Researcher: The target is the Sm domain of LSM12 from Saccharomyces cerevisiae, and the binder is a nanobody.

Target: MSVSLEQTLGFRIKVTNVLDVVTEGRLYSFNSSNNTLTIQTTKKNQSPQNFKVIKCTFIKHLEVIGDK

Starting nanobody: QVQLQESGGGLVQAGGSLRLSCTTSGRTSGVFVISWFRQAPGEEREFVGAISWSGDDTYYADSVKGRFTISRDNAKNTFYLQMNSLKTEDTAVYYCAALAFDNSPKPRFIAYWGQGTQVTVSS

The predicted pose of the binder on its target:
């Protein structure tokens, strides 16, 4: 089933978790099987790449903060 | 866009139980999390817990873990906050919130909030 979150893949997003910790990066994926977001925290051409995985239920606030 | 309405608040004695309801209506496409928050007078809004839209994953703040349970009744578009073993410290206005993606006119994440329901726990 199409999920509207797929349309934000690659956009820069800002995630504030329930402990008020902020993570910024590009939305890399949404896994509907375990309700997680994966955020690429490094630049596209950086080596090595770093990612954070965040459960949706741990998110307090989300916003799109830039283009792909 | 989704509308949220809390109900079920009231006065209850410490040690008692109360069930709050969050009824969703309108357009729910794009909603991925329903969360409960509470706010006591003079305090900042505090996270209580959350449930995935699918209903299969939950998370609770340490202050309520083991006493509060969030569930979904898919048939009635309603989410519940079951509050057991209530303490006077649980006195607050309780809000439900929906986290959603909306792509009209531009992609964005939006939090939709209900108006709140008062819970008062007396000793």
């Amino acid at each position: 089933m199409s999920v509207s979150l797929e349309q934000t893949l690659g956009f820069r997003i800002k995630v504030t978790n329930v402990l008020d910790v902020v993570t910024e990066g590009r939305l890399y994926s949404f896994n509907s099987s375990n309700n997680t977001l994966t955020i690429q925290t490094t630049k596209k051409n950086q080596s090595p790449q770093n990612f954070k995985v965040i459960k949706c239920t741990f998110i307090k606030h989300l916003e799109v903060i830039g283009d792909k | 866009q989704v509308q949220l309405q809390e109900s079920g608040g009231g006065l209850v004695q410490a040690g008692g139980s109360l069930r709050l309801s969050c009824t969703t209506s309108g357009r729910t496409s794009g909603v991925f999390v329903i969360s409960w928050f509470r706010q006591a007078p003079g305090e900042e809004r505090e996270f209580v817990g959350a449930i995935s839209w699918s209903g299969d994953d939950t998370y609770y703040a340490d202050s309520v873990k083991g006493r509060f349970t969030i569930s979904r009744d898919n048939a009635k578009n309603t989410f519940y906050l079951q509050m057991n073993s209530l303490k006077t410290e649980d006195t607050a206005v309780y809000y439900c919130a929906a986290l959603a993606f909306d792509n009209s006119p531009k992609p964005r994440f939006i939090a939709y909030w209900g108006q709140g329901t008062q819970v008062t726990v007396s000793s």

Where is the site?

Modeller: It spans helical target residues such as L5, T8, C56 and T57, and strand residues including F11, N35, K55 and K60 to L62. Numbering runs sequentially along each chain, without an antibody scheme. All structures and binding changes here are computed predictions, not measurements. Each variant is compared with the reference, the best design so far.

Researcher: What does V33A do to the starting nanobody?

Modeller: V33, in CDR1, rests against target C56. Alanine brings a large predicted loss, with no reliable placement of the binder. Removing two methyl groups probably costs useful packing.

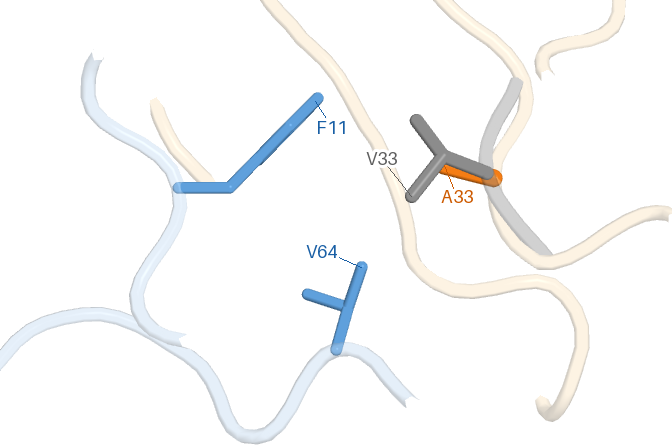
V33A near target F11 and V64, with the old binder overlaid on the new pose, the old side chain gray, the new orange and target residues blue. Throughout, dashed lines are the polar contacts of just the one model drawn; the text goes by what most predictions agree on, which may be fewer bonds.

Researcher: And D57Q?

Modeller: D57, in CDR2, forms a salt bridge with target K55. Glutamine is expected to hurt badly, and the binding pose becomes uncertain. It can hydrogen bond but is neutral, suggesting that the negative charge matters.

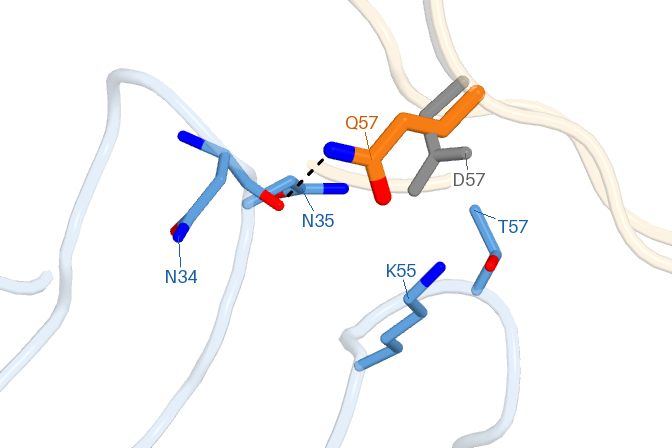
D57Q with target N34, N35, K55 and T57.

Researcher: What about F32Q?

Modeller: In CDR1, F32 lies against target L5, C56 and L62. This variant is expected to be a far weaker binder. No dependable pose emerges, perhaps because a polar amide is a poor substitute for a ring on this hydrophobic patch.

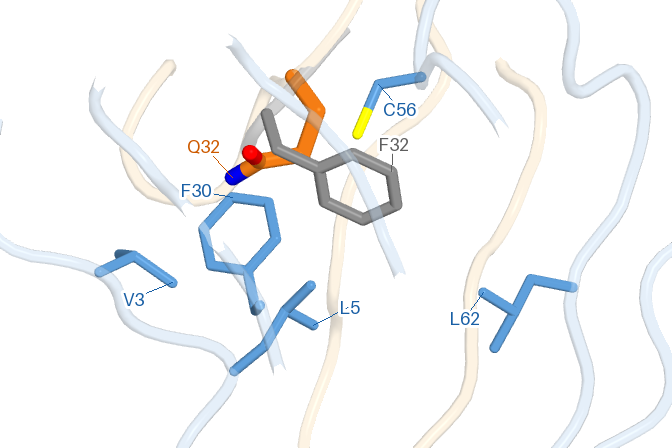
F32Q with target V3, L5, F30, C56 and L62.

Researcher: How does F32R compare with the reference?

Modeller: It replaces the same ring on the same patch, and the predicted loss is again large. There is no trustworthy pose to inspect, but a charge among nonpolar side chains is probably costly.

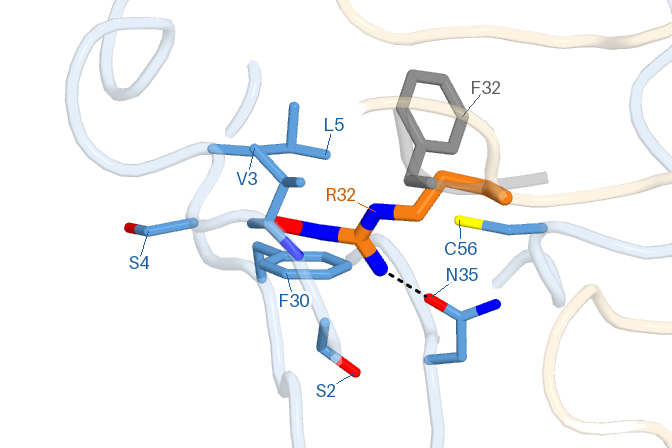
F32R with nearby target residues including L5, F30, N35 and C56.

Researcher: What happens with D57L?

Modeller: Leucine replaces the aspartate paired with target K55, and is expected to hurt severely. The binder has no convincing placement. Both a polar and a hydrophobic neutral replacement fare poorly, which supports a role for the charge.

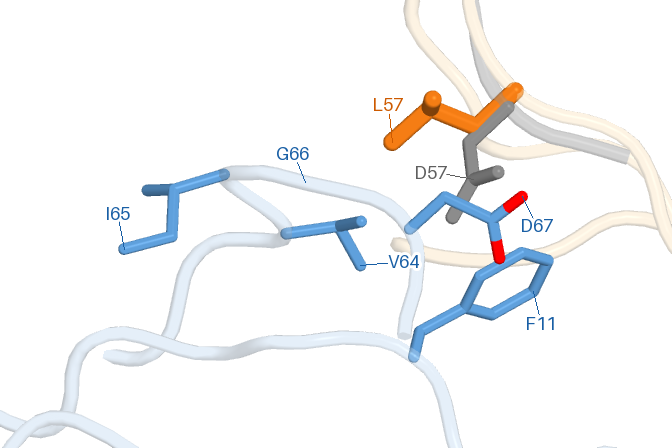
D57L near target F11 and V64 to D67, with the old binder overlaid on the new pose.

Researcher: And next door, T58Q?

Modeller: T58 of CDR2 only grazes target T57. Predicted binding is about the same, so the reference stays. Glutamine also just brushes that residue, and although binder D57 gains a hydrogen bond to target N35, no clear benefit follows.

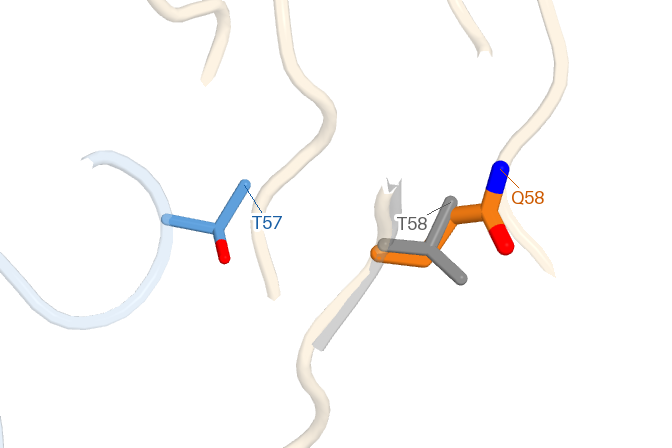
T58Q with target T57.

Researcher: What does S52Y do?

Modeller: S52, in CDR2, sits against target N35. Tyrosine gives a large predicted loss and leaves the pose unresolved. Its ring may be too bulky for the space serine occupies.

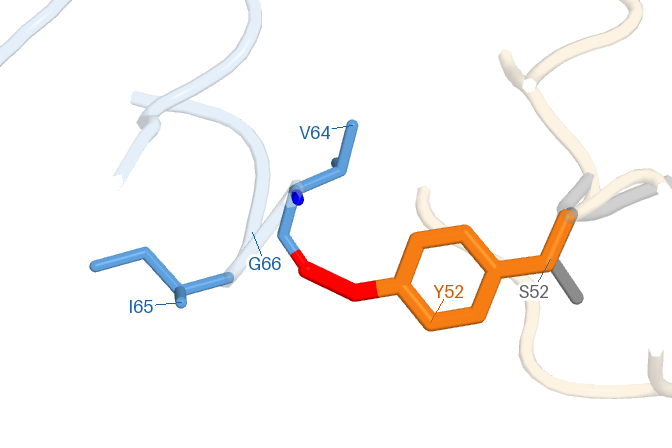
S52Y near target V64, I65 and G66, with the old binder overlaid on the new pose.

Researcher: How about P107G, in CDR3?

Modeller: P107 leans on target F11. The variant is expected to be a weaker binder. Glycine only skims target T8, F11 and V64. CDR1 picks up contacts, but CDR3 loses packing with target S4, L5 and I59. Proline probably supplies both a nonpolar surface and loop rigidity.

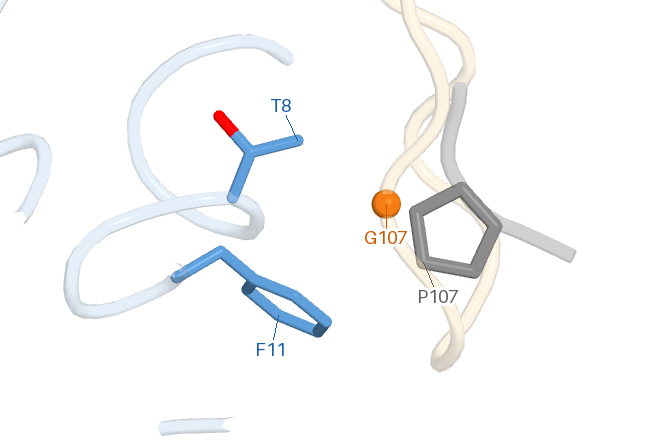
P107G with target T8 and F11.

Researcher: And N103A?

Modeller: N103, also in CDR3, lightly touches target Q7. There is a slight predicted gain, and this variant becomes the reference. Alanine meets that glutamine just as lightly, so the contacts do not explain the difference.

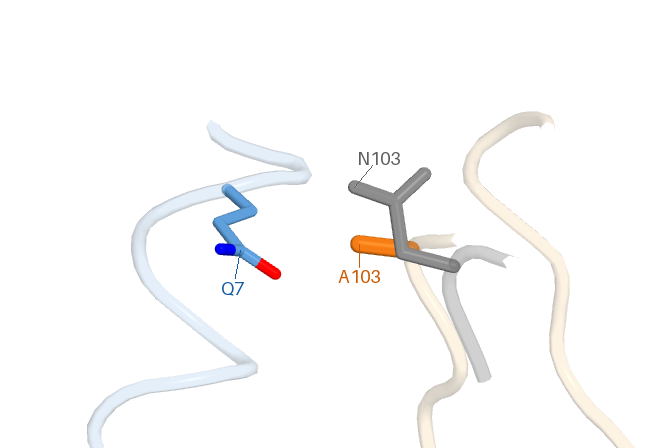
N103A with target Q7.

Researcher: What does adding A111H do?

Modeller: A111, in CDR3, has no consistent contact with the target. Histidine is expected to help, and joins N103A in the reference. It packs against target H61 and hydrogen bonds to both that residue and the backbone of target L62. Its polar ring likely reaches partners that alanine cannot. Meanwhile, binder V33 gains contact with target T57, and binder L99 shifts from target I59 to L62.

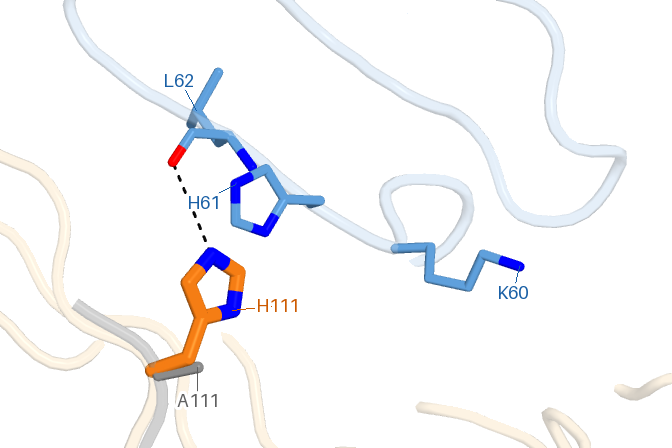
A111H with target K60, H61 and L62.

Researcher: What about Y59N?

Modeller: Y59, in CDR2, covers target V18, T57 and F58. The prediction is essentially unchanged, so tyrosine stays. Asparagine keeps the latter two contacts and hydrogen bonds to the backbone of target T57. Among other shifts, binder H111 loses its hydrogen bond to target H61, so gains and losses may cancel.

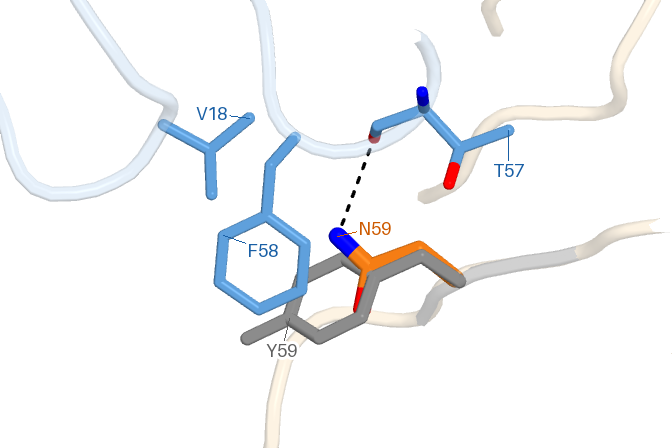
Y59N with target V18, T57 and F58.

Researcher: How does V33A fare on this reference?

Modeller: Here V33 rests on target T57. Alanine is expected to hurt. A pose is retained this time, but alanine scarcely reaches target C56. Binder S29 gains a hydrogen bond to the backbone of target M1, while binder F101 loses target L5. In both backgrounds, valine's extra bulk seems useful.

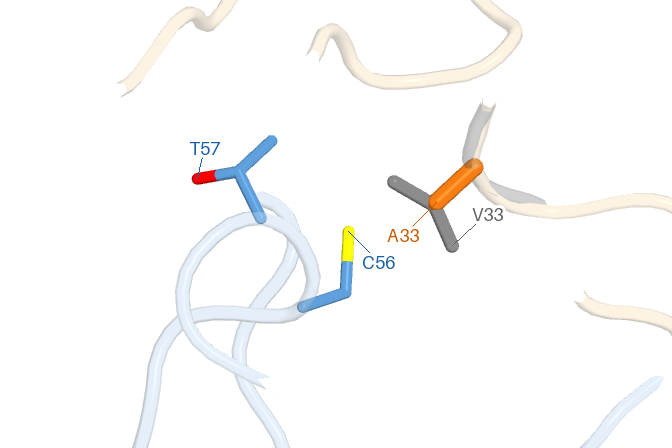
V33A with target C56 and T57.

Researcher: And G30F?

Modeller: G30, in CDR1, makes glancing contact with target V3. Predicted binding holds level, and the change is not kept. The new ring lies against target S2 and V3, but binder F32 trades target L5 for target F30, and binder V33 loses target T57. These shifts may offset the added packing.

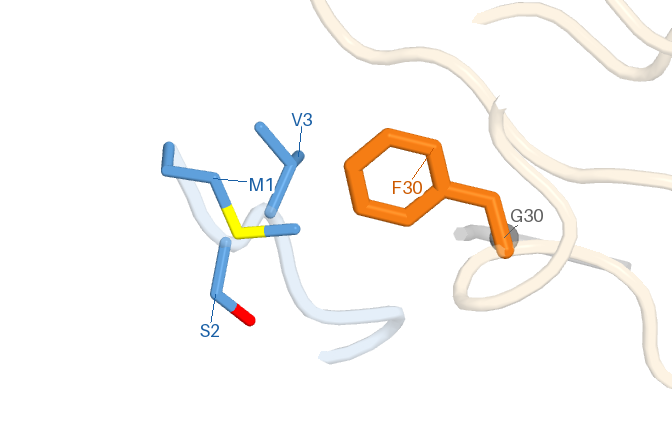
G30F with target M1, S2 and V3.

Researcher: What about F32R in this background?

Modeller: Binder F32 still contacts target L5, C56 and L62. Arginine brings a large predicted loss, with no credible pose. The changes carried forward apparently cannot compensate for losing the hydrophobic ring.

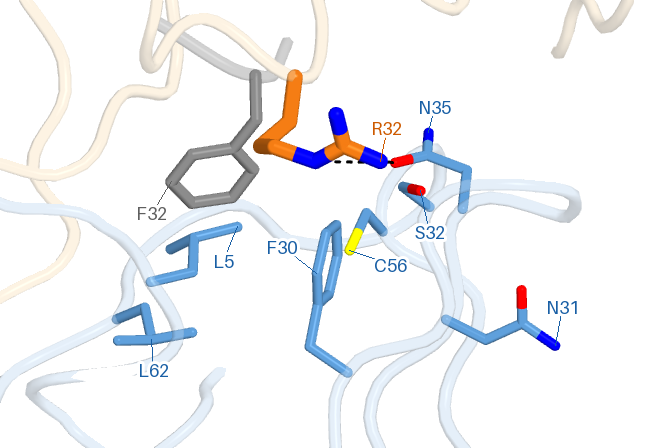
F32R with nearby target residues including L5, F30, C56 and L62.

Researcher: And F109V?

Modeller: F109, in CDR3, touches target L5, T8, L62, E63 and V64. The variant is expected to be a stronger binder and becomes the reference. Valine keeps only target L62, but binder F101 gains target L27, binder A103 gains target S4, and binder F32 swaps target L5 for F30. Binder L99 and F101 lose target L62 and V3, respectively. The smaller side chain may let its neighbours settle more favorably.

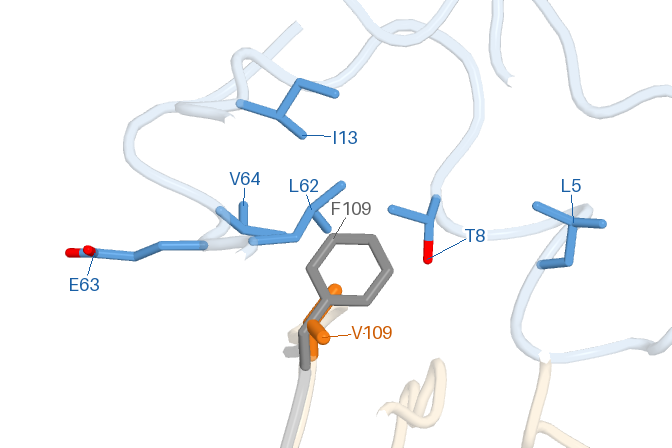
F109V with target L5, T8, I13, L62, E63 and V64.

Researcher: Which design comes out best overall?

Modeller: The one carrying N103A, F109V and A111H. It is expected to be a far stronger binder than the start, and its interface is modelled with confidence.

Its sequence: QVQLQESGGGLVQAGGSLRLSCTTSGRTSGVFVISWFRQAPGEEREFVGAISWSGDDTYYADSVKGRFTISRDNAKNTFYLQMNSLKTEDTAVYYCAALAFDASPKPRVIHYWGQGTQVTVSS

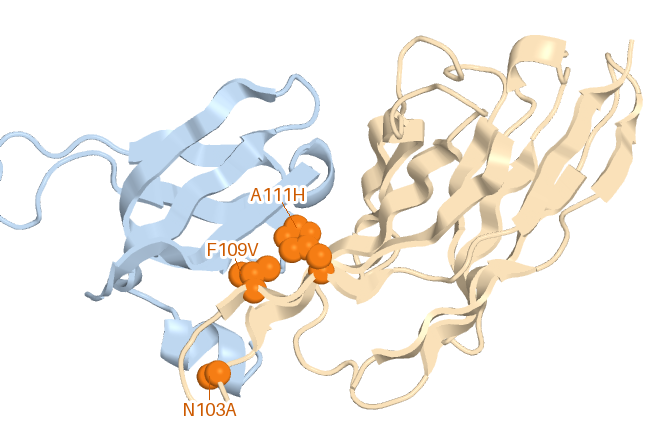
The final complex, with the target pale blue, the binder pale orange and side chains that differ from the start as orange spheres.

Researcher: So what does this target want from a binder?

Modeller: The predictions favor hydrophobic binder residues F32 and V33 around target C56, a small residue at binder position 52 against target N35, and an acidic D57 facing target K55. In CDR3, they favor P107 against target F11, a compact valine at 109, and H111 hydrogen bonding to target H61 and the L62 backbone, with a slight preference for alanine at 103. Binder F101 and framework residues F37 and F47 also supply packing, though no variant tests them.

Binder positions 30, 58 and 59 tolerate the changes tried without predicted benefit. The predictions argue against polar or charged residues at binder position 32, trimming 33, a bulky ring at 52, neutralizing 57, and glycine at 107.